Editing a nanobody against a DUF4325 domain-containing protein

A tyrosine on a helix stood out at this site, because two of the nanobody's loops met on it. It belonged to the target, a DUF4325 domain-containing protein from Sphingobacteriaceae. All structures and binding effects described here were computed, not measured.

Target sequence: MDLMISQVIDGNTAIAPSKGESVHEKIKQALIDQETVILDFTGMELMTTAFLNSAIGQLYAEFSTELLRDKLKIKWISQSDAVLLKKVTDTAKIYFANPADFEGNINERING

Starting nanobody: QVQLVESGGGLVQAGGSLRLSCAASGYTFRLLAMGWYRQAPGKERELVAGINARGDETYYADSVKGRFTISRDNAKNTVYLQMNSLKPEDTAVYYCAALRFGAGITRYWGQGTQVTVSS

The two are predicted to dock like this:
């Protein structure tokens, strides 16, 4: 299945987490249906880590790293957006795979 | 803001059991990694048990392996710590913790529940 991000979000700027959720739901449904997903970045002009975490990063909560490596493919991504995506996915892999990393690379906040 | 409320602490005889509960609110529970820490008087707070957001990977400190079990119920937005074969050295304030994935990773704490194991 080919998913063009600009068509899913009806635009070329990917800032809001809510637009990331729209992409996430389409990817998730395709993966549940055991399809390979080709995520197409053609025409994207601005992307944030907030969008990428919502769209792609949270997939690591529901799917193994191995499955995502095998079934989620990327095309036509700019170099700068690829760097952002790699940071998002590397962090998500650590976060979702191993609770022992509570002590590791964590930005801590105190919530009272 | 993620909010965490612990319950189930109390006084128990050595060899006994307790089950701690931690209800989470203010965020999508399925996306939270959950953990239990404890802090005895005069000691550093230590990670006792953890469970990832998927619920398929767990961590236990060596001092509690085989005696404590962490679990989660995503329908009730609750994480549990079943503590069996309790020892006096398990006496501590037990804290629920959550990790939120987002632009970075943020840790949240509950207010704690006292567990006291008498000899």
């Amino acid at each position: 299945m080919d998913l063009m991000i600009s068509q899913v979000i009806d635009g070329n700027t990917a800032i809001a987490p809510s637009k990331g959720e729209s992409v996430h739901e389409k990817i998730k449904q395709a993966l549940i249906d055991q399809e390979t997903v080709i995520l197409d970045f053609t025409g994207m002009e601005l992307m944030t880590t907030a969008f990428l975490n919502s769209a792609i990063g949270q997939l690591y909560a529901e799917f193994s790293t191995e499955l995502l490596r095998d079934k989620l493919k990327i095309k036509w991504i700019s170099q700068s957006d690829a760097v952002l995506l790699k940071k998002v996915t590397d962090t998500a892999k650590i976060y979702f795979a191993n609770p022992a990393d509570f002590e590791g690379n964590i930005n801590e906040r105190i919530n009272g | 803001q993620v909010q965490l409320v612990e319950s189930g602490g109390g006084l128990v005889q050595a060899g006994g059991s307790l089950r701690l509960s931690c209800a989470a609110s203010g965020y999508t529970f399925r996306l939270l990694a959950m953990g239990w820490y404890r802090q005895a008087p005069g000691k550093e707070r230590e990670l006792v048990a953890g469970i990832n957001a998927r619920g398929d990977e767990t961590y236990y400190a060596d001092s509690v392996k085989g005696r404590f079990t962490i679990s989660r119920d995503n329908a009730k937005n609750t994480v549990y710590l079943q503590m069996n074969s309790l020892k006096p050295e398990d006496t501590a304030v037990y804290y629920c913790a959550a990790l939120r994935f987002g632009a970075g990773i943020t840790r949240y704490w509950g207010q704690g529940t006292q567990v006291t194991v008498s000899s």

That tyrosine, target Tyr95, was hydrogen-bonded to the backbone of the binder's CDR1 and CDR3. Binder Phe101 lay against it and target Phe96, while the framework's Tyr37 and Leu47 covered target Phe102. Numbering is sequential along each chain and follows no antibody scheme. Each step edited the parent, the best design up to then. Edited residues are always the binder's, and the partners they touched are the target's.

Step 1. In Gly50Trp + Arg107Asn, the CDR2 glycine had no steady partner, while the CDR3 arginine hydrogen-bonded to the backbone of target Phe102. Introducing the pair lowered predicted affinity. The variant could not be placed reliably, so both the added bulk and the loss of the arginine's reach remained possible causes.

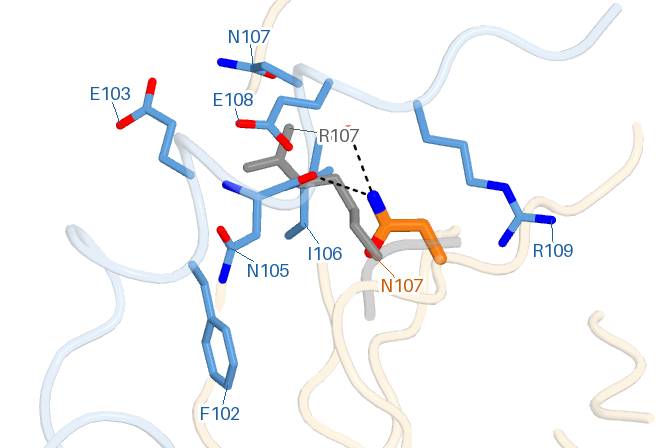
Arg107Asn near target Phe102 and Glu103, with the old side chain gray, the new one orange and target residues blue. In every panel, a dashed line is a polar contact in that particular model; a bond that most other predictions lack is treated as absent in the text.

Step 2. Ile51Leu + Asn52Met + Arg107Ile replaced a non-contacting CDR2 isoleucine and two residues bonded to the target backbone, Asn52 at Phe96 and Arg107 at Phe102. The predicted call was much weaker binding. No trustworthy pose emerged, but methionine and isoleucine side chains cannot donate those hydrogen bonds, which may have contributed.

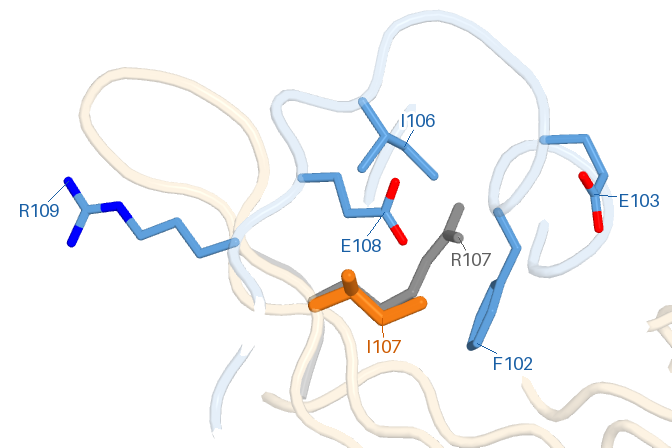
Arg107Ile near target Phe102 and Ile106, with the variant laid onto the parent's pose.

Step 3. Tyr59Asn + Phe101Trp changed a CDR2 tyrosine that grazed target Pro99 and Ala100, and the CDR3 ring seated among target Asn53, Gly57, Thr91, Ala92, Tyr95 and Phe96. With the binder carrying both, predicted affinity rose sharply, and this became the parent. Tryptophan kept those neighbours, reached Val88 and hydrogen-bonded to Thr91, while Asn59 stayed peripheral. The larger indole probably filled this helical pocket better and offered an NH donor, though its share of the gain was not isolated.

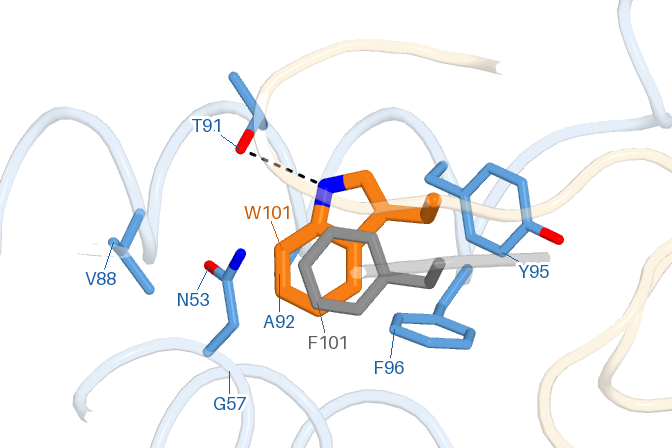
Phe101Trp among target Val88, Thr91, Tyr95 and Phe96.

Step 4. Next came Leu32Met + Leu99Arg + Thr106Lys. Leu32 in CDR1 brushed target Tyr95. In CDR3, Leu99 bonded to Tyr95 through its backbone and lay against Phe102 and Ile106, and Thr106 rested on Arg109. The computed call was essentially no change, and the parent stayed. Arg99 traded Ile106 for a salt bridge to target Glu108, while Lys106 found no partner, so gains and losses may have cancelled.

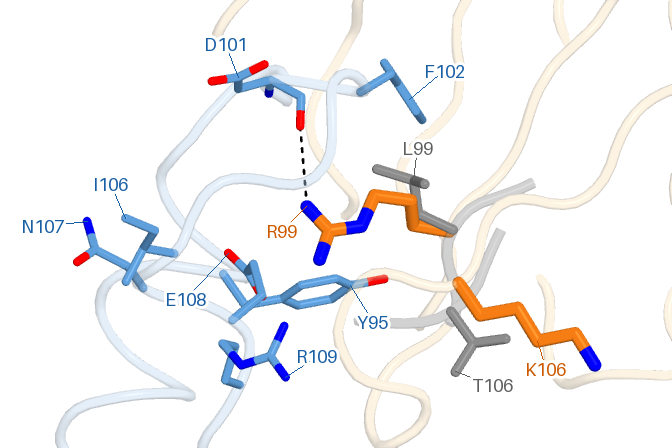
Leu99Arg + Thr106Lys near target Phe102, Glu108 and Arg109.

Step 5. Leu99Arg + Thr106Lys replaced the same CDR3 contacts with target Phe102, Ile106 and Arg109, this time leaving Leu32 alone. With these applied, modelled binding was greatly reduced. Arg99 made no salt bridge, and Lys106 again sat free. Comparison with step 4 suggested that Met32 helped in this background, although its faint contact did not explain how.

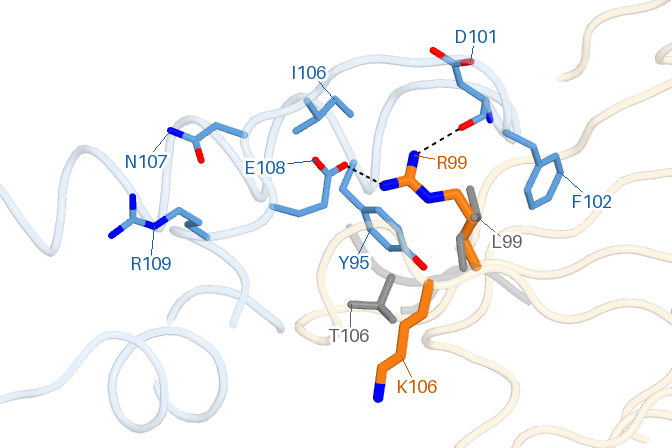
Leu99Arg + Thr106Lys near target Tyr95, Phe102 and Ile106.

Step 6. In Leu31Met + Arg107Phe, the CDR1 leucine lay against target Gln58 and Phe96, while the arginine bonded to the Phe102 and Asn107 backbones, touched Ile106 and paired with Glu108. Introducing them lowered predicted affinity. Met31 preserved the leucine's contacts, but Phe107 only skimmed Asn107. The likelier cost was putting an uncharged ring where the target offered polar partners.

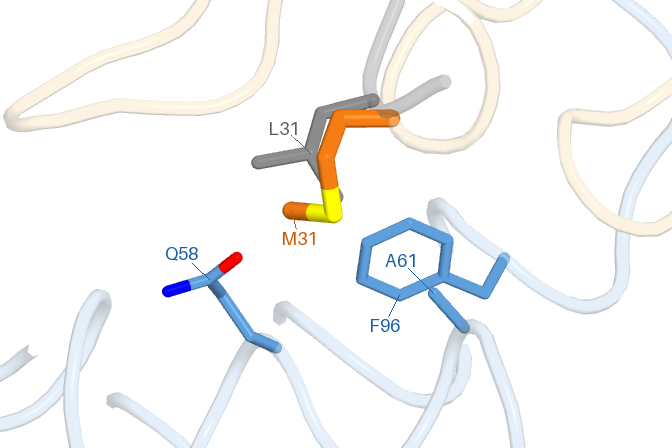
Leu31Met beside target Gln58, Ala61 and Phe96.

Step 7. Arg30Asn + Gly104Lys + Ile105Val spanned CDR1 and CDR3. Arg30 hydrogen-bonded to target Gln58 and paired with Glu62, Gly104 grazed Asn107, and Ile105 leaned on Tyr95 and Ile106. The prediction was a large drop in binding. Val105 still reached Tyr95 and Lys104 stayed marginal, but Asn30 lost both polar contacts, plausibly because it was short and neutral. Binder Trp101 also lost its bond to target Thr91.

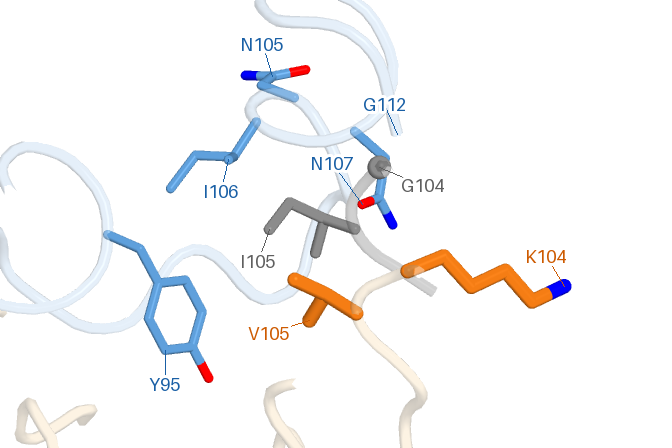
Gly104Lys + Ile105Val near target Tyr95, Ile106 and Asn107.

Step 8. Asn59Tyr + Thr106Asp altered the asparagine at the edge of target Pro99 and the threonine against Arg109. With both in the binder, expected affinity fell steeply. Tyr59 settled on Pro99, but Asp106 made no lasting contact despite a charge complementary to Arg109. Binder Asn52 and Arg54 each lost a bond to the target backbone, suggesting a disturbed CDR2.

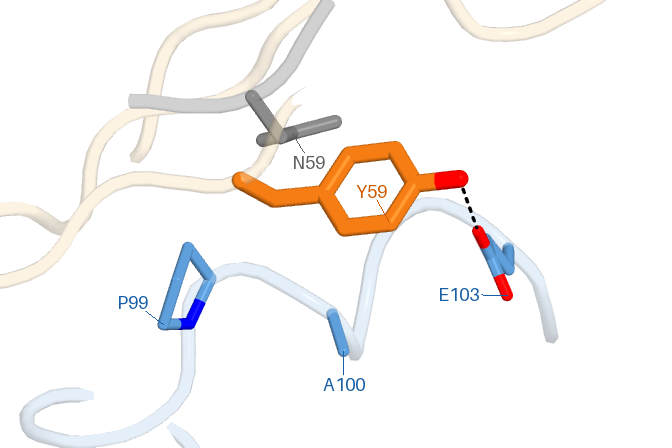
Asn59Tyr beside target Pro99, Ala100 and Glu103.

Step 9. Trp101Tyr + Ile105Leu + Thr106Lys changed the pocket residue and the CDR3 side chains lying on target Tyr95, Ile106 and Arg109. The computed call was a large loss. Tyr101 hydrogen-bonded to target Asn53 but no longer reached Val88 or Thr91, Leu105 left Tyr95, and Lys106 was unengaged. A less completely filled pocket was one plausible cause among these.

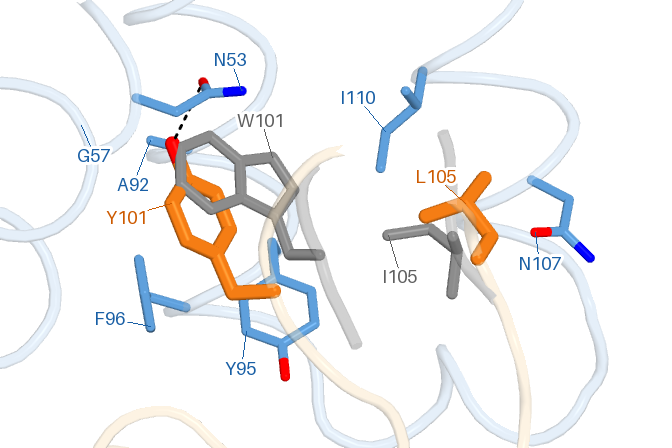
Trp101Tyr + Ile105Leu with target Asn53, Tyr95, Asn107 and Ile110.

Step 10. Leu31Thr + Arg107Lys + Tyr108Trp replaced the leucine on target Gln58 and Phe96, the arginine spanning Phe102 to Glu108, and a CDR3 tyrosine on Arg109. With these applied, predicted binding was much reduced. The complex was too uncertain to read contacts from, and no one edit could be blamed.

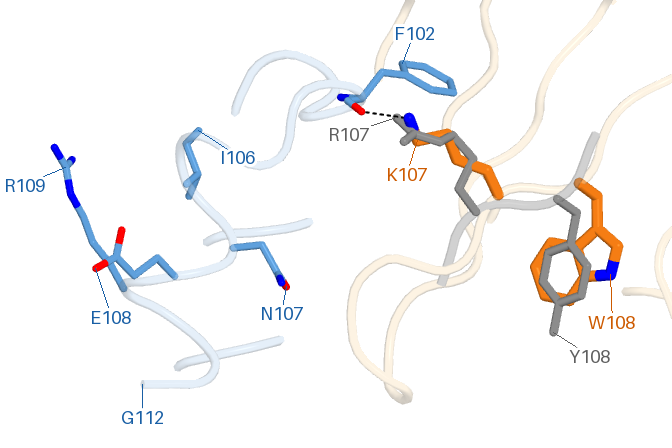
Arg107Lys + Tyr108Trp near target Phe102, Glu108 and Arg109.

Step 11. In Arg54Gly + Ile105Lys, the CDR2 arginine bonded to the backbone of target Tyr60 and Phe96, and the isoleucine touched Tyr95 and Ile106. Introducing the pair cut predicted affinity severely. Gly54 held nothing, and Lys105 made only glancing contacts, Glu108 among them. Removing a side chain that both packed and hydrogen-bonded probably mattered, though the lysine may have added to the cost.

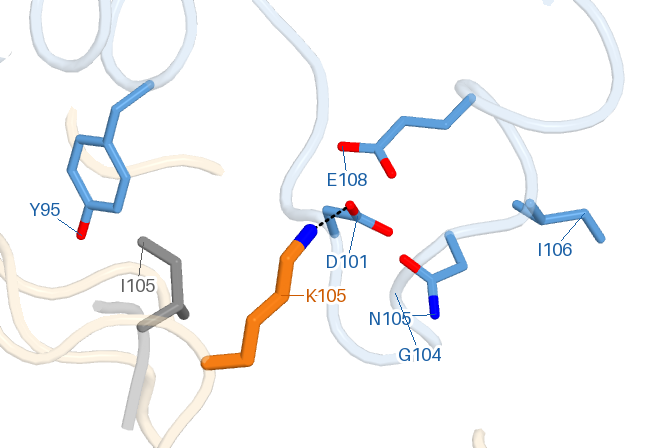
Ile105Lys near target Tyr95, Ile106 and Glu108.

Step 12. Leu32Met + Ile51Val + Glu57Lys changed two residues that just brushed target Tyr95 and Ala100, and a CDR2 glutamate lying on Asn98 and Pro99. The predicted call was stronger binding, and this became the parent. All three kept their predecessors' contacts, while binder Asn59 gained packing on target Pro99 and binder Leu99 on Tyr95. Other contacts were lost, leaving no clear structural explanation, but a contribution from Met32 would agree with steps 4 and 5.

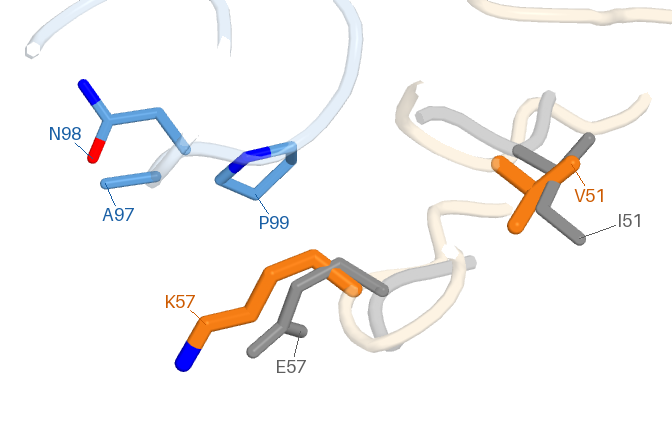
Ile51Val + Glu57Lys near target Ala97, Asn98 and Pro99.

Step 13. Val51Met + Asp56Asn involved two CDR2 residues, the first scarcely reaching target Ala100 and the second without a steady partner. With both in the binder, expected affinity fell. Neither made a new contact, but binder Arg54 lost its bond to target Tyr60 and its packing on Ala97. The effect may have been indirect, through the shape of the loop.

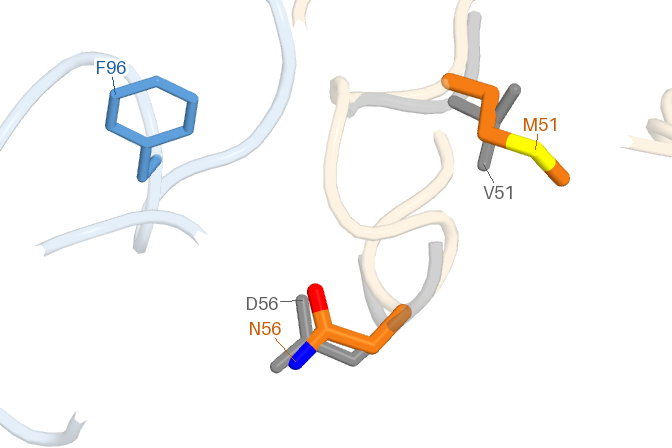
Val51Met + Asp56Asn with target Phe96.

Step 14. Asn59Tyr + Trp101Tyr replaced the asparagine now resting on target Pro99 and the indole lying between Asn53 and Thr91. The computed call was a heavy loss. Tyr59 only grazed Pro99, and Tyr101, as in step 9, touched Gln58 while giving up Thr91. Its hydrogen bond to Asn53 may have been poor compensation for the smaller ring, although the two edits could not be separated.

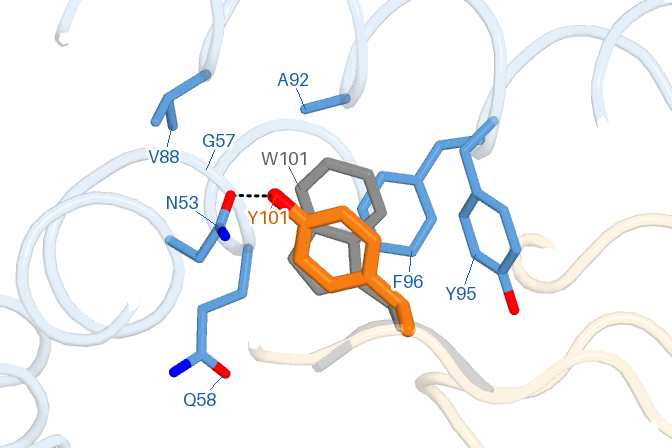
Trp101Tyr among target Asn53, Gln58, Tyr95 and Phe96.

Step 15. Asn59Tyr + Leu99Gly + Trp101Tyr took the same pair and also removed the leucine side chain from target Tyr95, Phe102 and Ile106. With all three applied, modelled binding was far below the parent's. The pose shifted, and Gly99 kept only its backbone bond to Tyr95. Lost packing and a looser loop could have contributed, but the other two edits had already been costly without it.

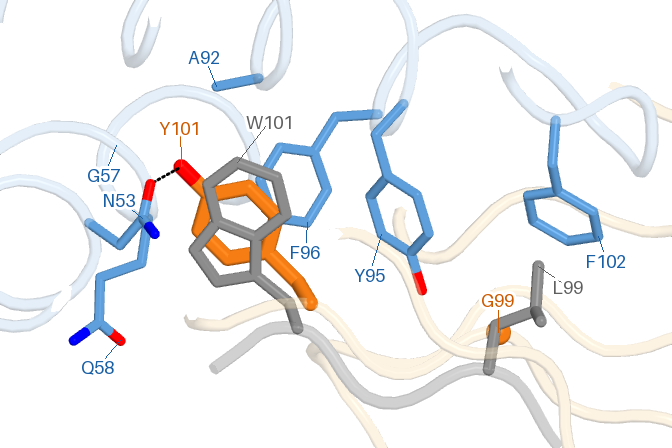
Leu99Gly + Trp101Tyr with target Asn53, Tyr95 and Phe102.

Step 16. In Val51Ile + Ile105Ser, the valine grazed target Ala100, while the isoleucine lay on Tyr95 and Ile106 and shared a backbone hydrogen bond with Asn107. Introducing them raised predicted affinity, giving a new parent with position 51 restored. Ser105 had no steady contact, yet binder Trp101 gained a backbone bond to target Tyr95, binder Leu99 reached Asp101 and binder Ala33 met Ala100. A small polar residue may have let CDR3 settle differently, though the restored Ile51 could share the credit.

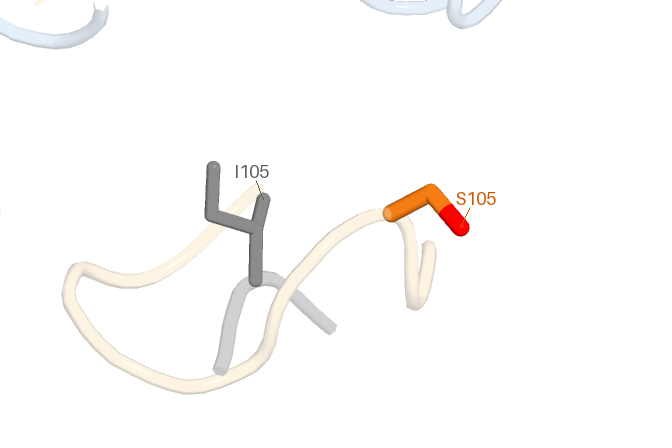
Ile105Ser with the old binder laid onto the new pose and no target residue close enough to draw.

Step 17. Ile51Phe + Ala98Ile + Trp101Val enlarged two residues that hardly met target Ala100 and Phe102, and shrank the one in the pocket beside Tyr95. The prediction was far weaker binding. No dependable pose was found. Valine could hardly fill the space of an indole, and the two larger side chains may also have crowded the binder's own structure.

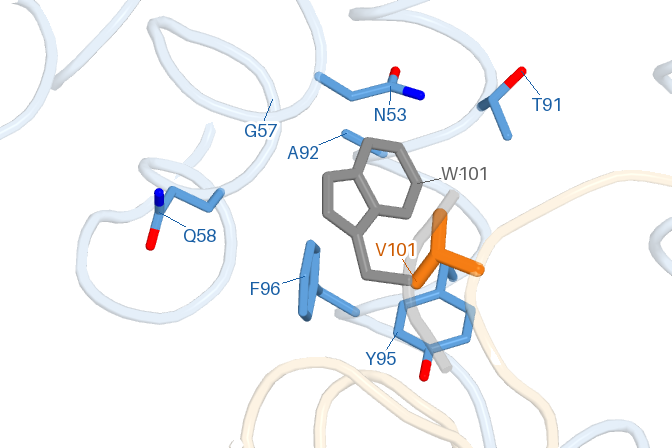
Trp101Val among target Asn53, Thr91 and Tyr95, with the variant laid onto the parent's pose.

Step 18. Leu31Gln + Arg100Pro changed the leucine against target Gln58 and Phe96 and a CDR3 arginine that skimmed Tyr95. With the binder carrying both, expected affinity dropped sharply. Gln31 hydrogen-bonded to Gln58 but left Phe96, and binder Tyr37 lost its bond to target Glu103. Pro100 remained marginal. Either the lost nonpolar contact or proline's constraint on the backbone next to binder Trp101 could have been responsible.

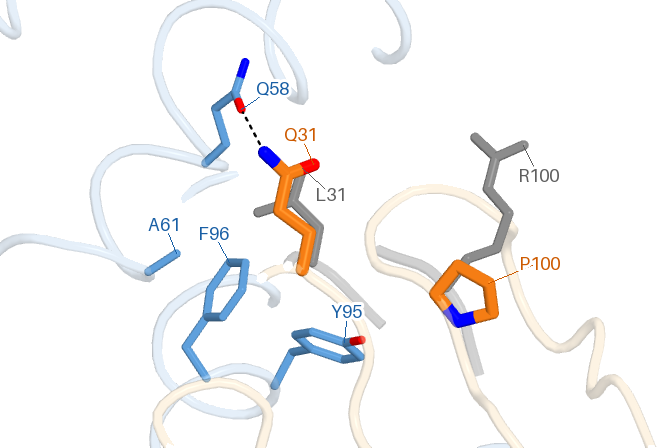
Leu31Gln + Arg100Pro near target Gln58, Tyr95 and Phe96.

Step 19. Arg30Tyr + Gly35Asp + Leu99Asp replaced the arginine bonded to target Gln58 and Glu62, a CDR1 glycine close to Phe102, and the leucine on Asp101 and Phe102. The computed call was a large loss. The binder moved, Tyr30 lay on Ala61 and Glu62 without a salt bridge, and binder Asp99 and Tyr37 both lacked contact with Phe102. Two carboxylates probably suited this aromatic ring and its acidic neighbours poorly.

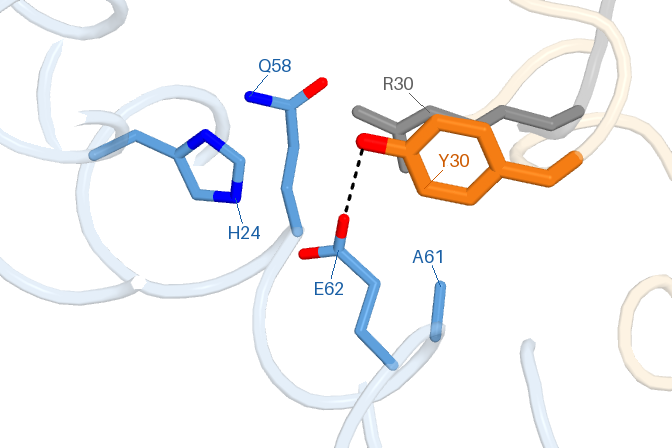
Arg30Tyr near target His24, Gln58, Ala61 and Glu62.

The best design overall came from step 16 and carried Leu32Met + Glu57Lys + Tyr59Asn + Phe101Trp + Ile105Ser. It was predicted to bind far better than the starting nanobody, with a confidently modelled interface.

Final sequence: QVQLVESGGGLVQAGGSLRLSCAASGYTFRLMAMGWYRQAPGKERELVAGINARGDKTNYADSVKGRFTISRDNAKNTVYLQMNSLKPEDTAVYYCAALRWGAGSTRYWGQGTQVTVSS

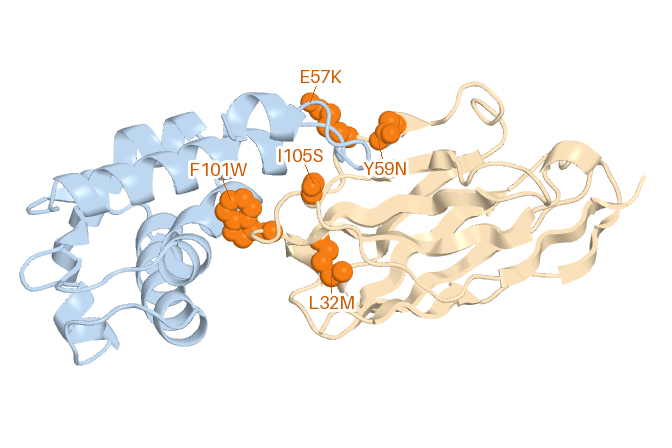
The whole final complex, with the target pale blue, the binder pale orange and side chains that differ from the start as orange spheres.

Against this target, the predictions favored a large aromatic residue at binder position 101, with tryptophan reaching from target Asn53 to Thr91 alongside Tyr95 and Phe96. Around it, the backbones of binder residues 31, 33 and 99 held Tyr95. They also favored nonpolar cover for the two target phenylalanines: binder Leu31 and Ala53 on Phe96, and binder Tyr37, Leu47, Ala97 and Leu99 on Phe102.

At the rim, the preferred designs kept hydrogen-bond donors. Binder Arg30 served target Gln58 and Glu62, binder Asn52 and Arg54 held the target backbone, and binder Arg107 faced the acidic stretch beyond Phe102, finally pairing with Glu103. Binder Met32, Lys57, Asn59 and Ser105 accompanied predicted gains, but only Met32 had support from a comparison that isolated it.

The predictions argued against smaller residues at binder position 101, removing the rim arginines, placing acids near target Phe102, and putting glycine or proline just before the tryptophan. Each of those warnings came from combined edits, so they are firmest where the lost contact recurred, as it did in the tryptophan's pocket.